# A helical minibinder against a Pirellulales PEP-CTERM protein

This site posed a problem of mixed chemistry. Its strands and loops carried tryptophans and other nonpolar side chains among glutamines, acidic residues and exposed backbone, so a binder had to cover greasy surfaces without stranding polar groups. The target was a PEP-CTERM protein-sorting domain-containing protein from Pirellulales, and the 75-residue binder faced it with helices 1 and 3.

Target sequence: MMHRCNFLAHACRVAFVATACLALPARGDTLLSGFEGDLSSSAGPAWSTGLTHSYTAAGATQGSTAIELTHGTGWTQNFTLDGGAVAPIVASSDKFLLDATVPATAEWRQLFIVMQGAGLGWSQRGPYDLPAGATTPVSLDLAAEGFKAAAAAGDQSWWQVYLIFQGGDVGAPSQITTTIDNIRFSAVPEPATAAMAIGGLIGAAFIRRRRS

Starting binder sequence: SEEREFYREQNELFEELMQEYDRSGPDGDTRDFIERFLKKRGLPIDLEDVANMTIQEFMEALERYMEEQYRRRRR

This is the structural model for those sequences.
């Protein structure tokens, strides 16, 4: 009876600690655009576009629909997120992520991502290759590319994100499509980093005792 | 491929264009920018054909020019 009571209390404490560690925020996304019938995002700013577009289940990777954009084969800059609220989101995020779907026709696509804001001139990244007939996850490391720091250092009055599409036969007159879903800014959850930091603190204590 | 190389060249040109345009500031004159850009690159585009364009219209004109050069190369 004493073993059973102590074991259960001990197991409950271990399970509680493990549950608390697993309950660390797995939150990655600060702003989410799921294109469920409109251009809105979870953080309030809306995407702006002059492109012909529709909402389709084909290529949806989050929710029920994605946005299908109709564009020419050349360099196109008509899909933009703009607003004062974007800058603090970039400043607190590690990655800008999206999923892009290209039809199984013979035409490939590529994508560029542009950041521009208070204290940051036109800064283009890419190309991101979008193979035909595939859904491709696209990732931009905002920290490594200096955008997180630039957004944090700026006056945060404005920030713009542009998506720029190219692909298909050079100069073909036909309109082509690229489908976008699940655009998000994310902060990398750090359960492994927290575990390594805890382990590093324990290891540093052991190393210090060895040396002294 | 030749297509990927064409798009690489176009992207480099248009990135440079947008960076130079951005550096001209909010008070910069688009006509003066277009003139300087054409002269810098030695592009055989008549300034009077493009001088009153918006930056977007100018980029579309450059795109058509580059596409035509690509087609001539493939003939």
């Amino acid at each position: 009876m004493m073993h059973r009571c102590n074991f259960l209390a001990h197991a409950c404490r271990v399970a509680f600690v493990a549950t608390a560690c697993l309950a660390l925020p797995a939150r990655g996304d600060t702003l989410l655009s799921g294109f469920e019938g409109d251009l809105s995002s979870s953080a309030g700013p809306a995407w702006s576009t002059g492109l012909t577009h529709s909402y389709t289940a084909a290529g949806a990777t989050q929710g029920s629909t994605a946005i299908e954009l109709t564009h020419g084969t050349g360099w196109t800059q008509n899909f933009t997120l703009d607003g004062g609220a974007v800058a603090p989101i970039v400043a607190s995020s590690d990655k800008f992520l999206l999923d892009a779907t290209v039809p199984a026709t013979a035409e490939w696509r590529q994508l560029f991502i542009v950041m521009q804001g208070a204290g940051l001139g036109w800064s283009q990244r890419g190309p991101y290759d979008l193979p035909a007939g595939a859904t491709t996850p696209v990732s931009l490391d905002l920290a490594a590319e200096g955008f997180k720091a630039a957004a944090a250092a700026g006056d945060q009055s404005w920030w713009q994100v542009y998506l720029i599409f190219q692909g298909g036969d050079v100069g073909a007159p036909s309109q082509i499509t690229t489908t976008i879903d699940n655009i998000r800014f994310s902060a990398v959850p750090e359960p492994a980093t927290a575990a390594m930091a805890i382990g590093g603190l324990i290891g540093a204590a052991f190393i210090r005792r060895r040396r002294s | 491929s030749e297509e990927r190389e064409f798009y690489r060249e176009q992207n480099e040109l248009f990135e440079e264009l947008m960076q130079e345009y951005d550096r001209s500031g909010p008070d910069g004159d688009t006509r003066d920018f277009i003139e300087r850009f054409l002269k810098k690159r030695g592009l055989p585009i008549d300034l009077e054909d493009v001088a009153n364009m918006t930056i977007q219209e100018f980029m579309e004109a450059l795109e058509r020019y580059m596409e035509e050069q690509y087609r001539r190369r493939r003939r």

All structures and binding effects described here were computed, and only experiments could confirm them.

## Around Val170 and Gln124

Trial 1 changed the binder's phenylalanine 6 to leucine and glutamate 15 to tryptophan, and the modelled interaction became much weaker. Phe6 had rested on the target's Val170, and Glu15 on its Gln124. The variant could not be placed reliably, and neither mutation could be blamed individually.

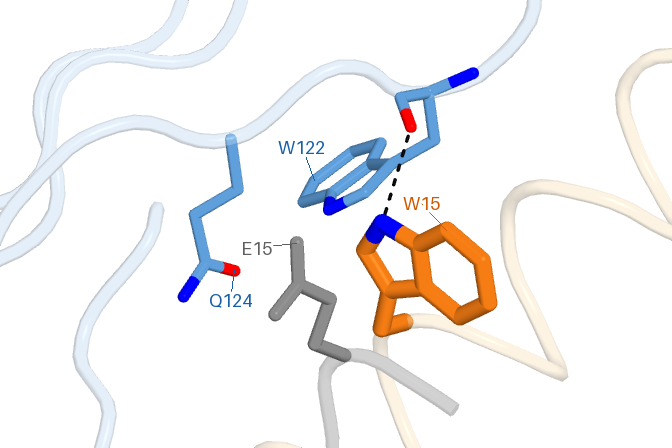
Glutamate 15 to tryptophan near target Trp122 and Gln124, with the old side chain gray, the new one orange and target residues blue. In every panel, a dashed line is a polar contact in that particular model; only those that persist from model to model count as bonds in the text.

In trial 2, tyrosine 70 to methionine sharply weakened the modelled interaction. Tyr70 had packed against the target's Val170 from helix 3. No dependable pose emerged, but a flexible chain may have been a poor substitute for a broad ring.

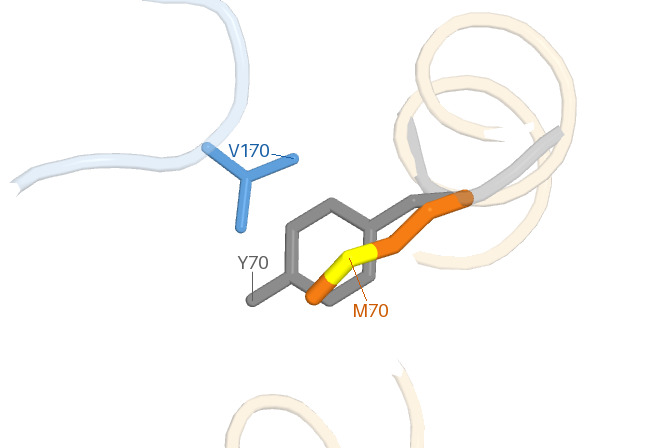
Tyrosine 70 to methionine beside target Val170, with the variant laid onto the earlier design's pose.

## The aromatic patch

Trial 3 took asparagine 11 to lysine, leaving a far weaker modelled interaction. Asn11 had sat against the target's Trp75 and Phe112 and hydrogen-bonded to its Gln166. The variant's placement was uncertain, though a long, charged side chain plausibly fitted badly there.

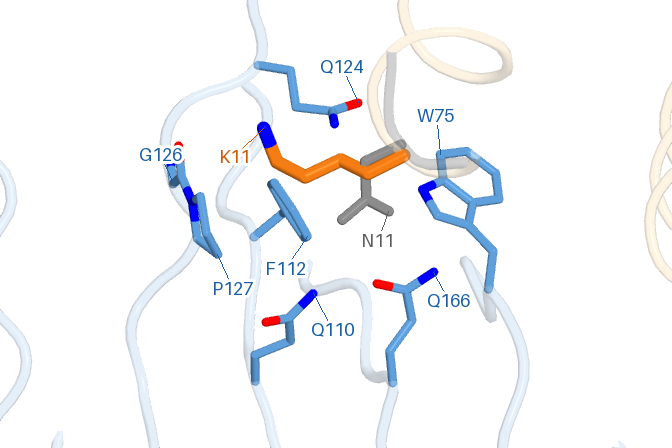
Asparagine 11 to lysine, laid onto the earlier design's pose, near target Trp75, Phe112, Gln124 and Gln166.

With methionine 18 to glutamine in trial 4, the modelled interaction fell steeply. Met18 had lain against the target's Trp122. No trustworthy structure was obtained, but a polar amide probably covered that ring less well than methionine did.

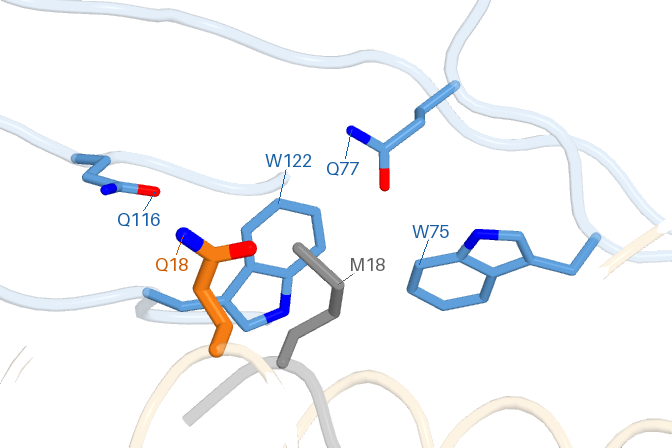
Methionine 18 to glutamine near target Trp75, Gln116 and Trp122.

Trial 5 changed asparagine 11 to alanine, and the modelled interaction became much stronger. Ala11 kept the packing on the target's Trp75 and Phe112, giving up the hydrogen bond to Gln166 while its backbone gained one to Gln124. The binder's Tyr7 gained bonds to Gln166 and Gly167 and lost one to Thr73. A smaller residue may have let the helix settle more snugly. This became the best design so far.

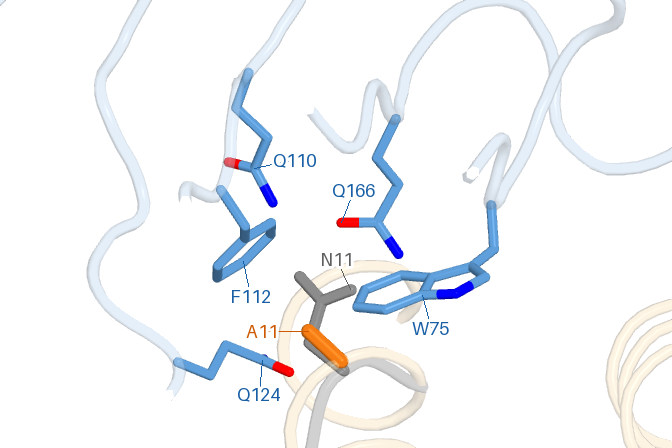
Asparagine 11 to alanine near target Trp75, Phe112, Gln124 and Gln166.

## Along helix 1

Trial 6 combined glutamate 3 to lysine with phenylalanine 14 to methionine, which made the modelled interaction stronger. Glu3 had touched the target's Val170 but lay near the like-charged Asp169. Lys3 instead formed a salt bridge with Glu107 and packed on Trp108, while Met14 kept its predecessor's contact with Trp75. Better charge pairing was a plausible explanation, although the mutations were never separated. Both were carried forward.

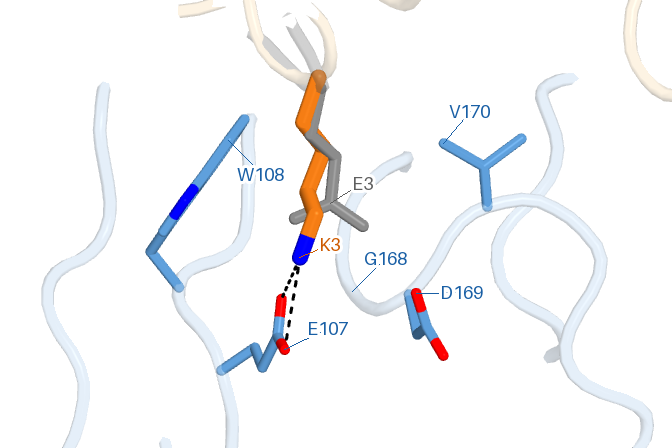
Glutamate 3 to lysine near target Glu107, Trp108, Asp169 and Val170.

In trial 7, aspartate 22 to asparagine and lysine 39 to glutamate left the modelled interaction about level with the best design so far. Asn22 preserved the hydrogen bond to the target's Gln116 but lost the one to the Trp122 backbone. Position 39, on helix 2, had no lasting target contact in either form. Neither mutation was kept.

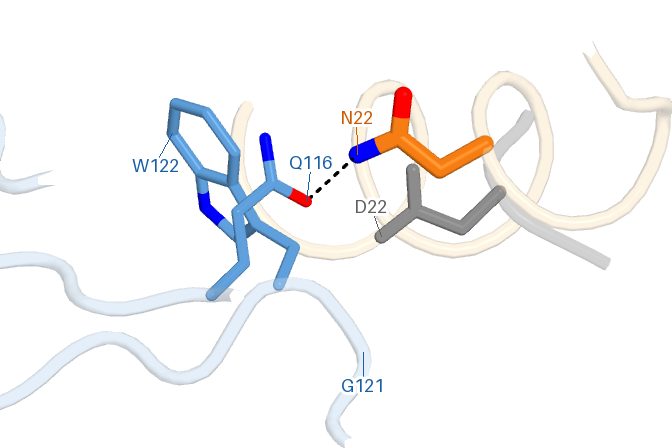
Aspartate 22 to asparagine near target Gln116, Gly121 and Trp122.

Glutamine 19 to lysine, in trial 8, made little difference to the modelled interaction. In the best design so far, Gln19 packed on the target's Trp122 and hydrogen-bonded to its backbone. Lysine retained only the packing, while the binder's Lys3 gained a salt bridge to Asp169. Gln19 stayed.

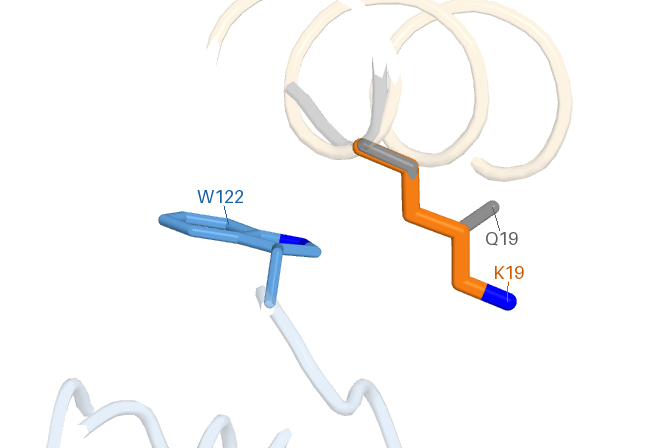
Glutamine 19 to lysine beside target Trp122.

## The Val170 loop

Trial 9 changed phenylalanine 6 to alanine, and the modelled interaction weakened greatly. Ala6 made no steady contact with the target's Val170, and the neighbouring binder residue Tyr7 lost its hydrogen bonds to the backbone of Gly167 and Gly168. The Phe6 ring thus seemed to support a wider hold on this loop.

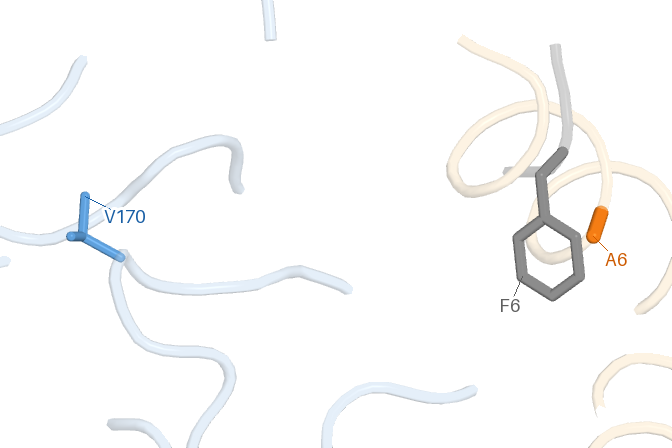
Phenylalanine 6 to alanine beside target Val170.

Trial 10 paired phenylalanine 6 to isoleucine with glutamate 15 to tyrosine, giving a much weaker modelled interaction. The residues facing the target's Val170 and Gln124 had again both been replaced, and no reliable pose resulted. Losing a ring at 6, adding one at 15, or both could have been responsible.

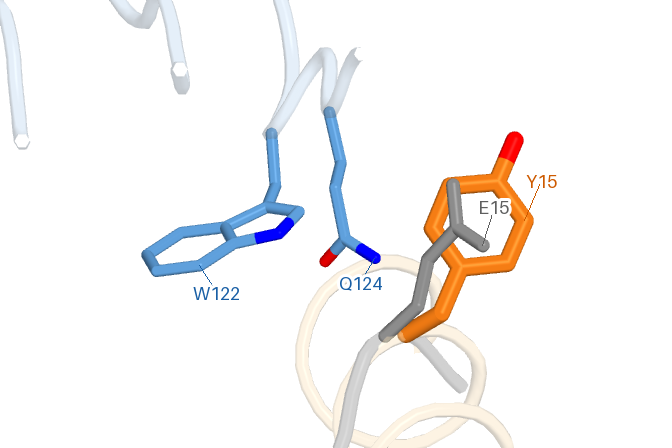
Glutamate 15 to tyrosine near target Trp122 and Gln124.

After glutamate 67 to leucine in trial 11, the modelled interaction was essentially unchanged. Leucine packed on the target's Val170 and Gly171 as glutamate had, so a more hydrophobic side chain apparently offered little here. The mutation was not retained.

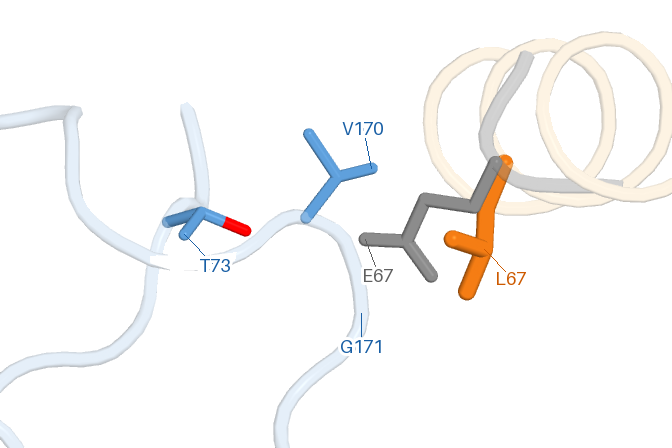
Glutamate 67 to leucine near target Thr73, Val170 and Gly171.

Trial 12 turned phenylalanine 6 to arginine, and the modelled interaction was far weaker. The variant had no convincing placement. Together with the alanine result, this suggested that the target's Val170 needed a large nonpolar partner at position 6, and that length alone was not enough.

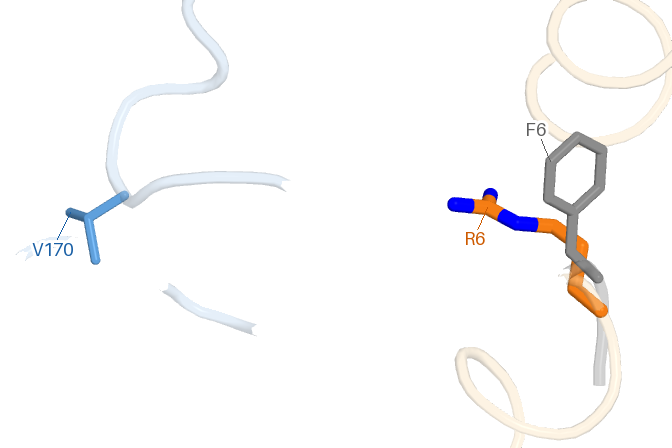
Phenylalanine 6 to arginine beside target Val170.

## The middle of helix 1 and the face of helix 3

In trial 13, alanine 11 to isoleucine and glutamate 60 to glutamine made the modelled interaction much weaker. Ile11 still touched the target's Trp75 and Phe112 and also packed on Gln124 and Gln166, but its backbone hydrogen bond to Gln124 was gone. The branched side chain may have crowded the site despite the added contacts. Position 60 had no persistent target contact before or after.

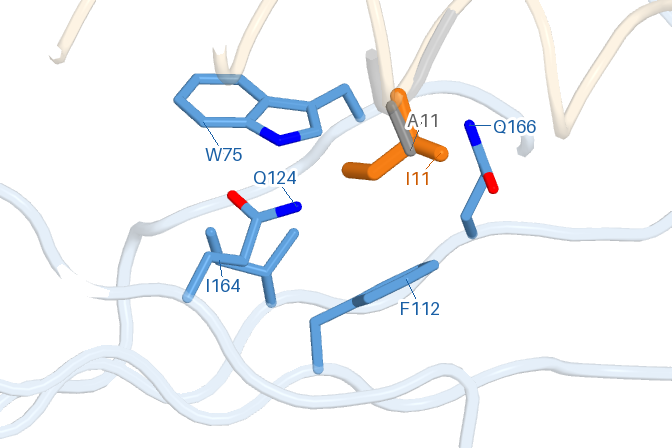
Alanine 11 to isoleucine near target Trp75, Phe112, Gln124, Ile164 and Gln166.

Trial 14 made glutamate 60 to glutamine alone, and the modelled interaction held roughly steady. Gln60 again had no stable contact with the target and was not kept. This pointed to isoleucine as the cause of the previous loss, consistent with a preference for a small residue at 11.

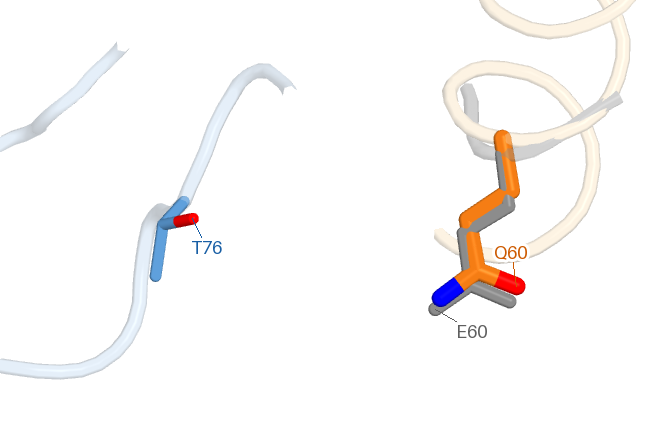
Glutamate 60 to glutamine near target Thr76.

Trial 15 changed glutamate 67 to alanine, with no clear effect on the modelled interaction. Alanine only grazed the target's Val170 and Gly171, suggesting, as leucine had, that this side chain mattered little. Glu67 remained.

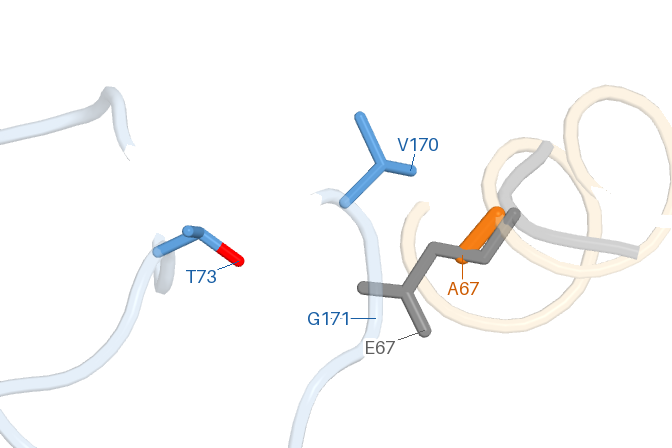
Glutamate 67 to alanine near target Thr73, Val170 and Gly171.

## The interface as a whole

The best design overall came from trial 6 and carried glutamate 3 to lysine, asparagine 11 to alanine and phenylalanine 14 to methionine. Its interface was confidently predicted, and its modelled interaction was much stronger than that of the starting design.

Final binder sequence: SEKREFYREQAELMEELMQEYDRSGPDGDTRDFIERFLKKRGLPIDLEDVANMTIQEFMEALERYMEEQYRRRRR

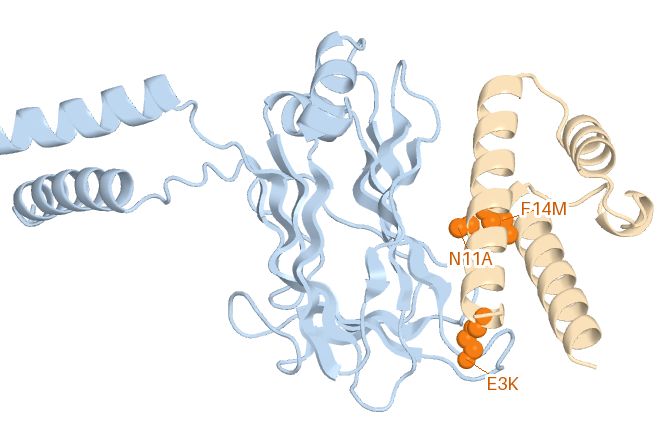
The final complex, with the target pale blue, the binder pale orange and side chains that differ from the start shown as orange spheres.

The predictions favored a small residue at binder position 11 against the target's Trp75 and Phe112, the aromatic rings of Phe6 and Tyr70 against Val170, and nonpolar Met18 on Trp122. Lys3, beside the target's acidic residues, and Met14, on Trp75, were favored as a pair. The binder's Arg4, Tyr7, Gln10 and Glu63 supplied packing and polar contacts but were never varied, while positions 19, 22, 39, 60 and 67 tolerated the changes tried. The predictions argued against bulk at 11, a polar amide at 18 and removing the ring at 6 or 70. Aromatic residues at 15 remained suspect, having been tried only alongside the loss of Phe6.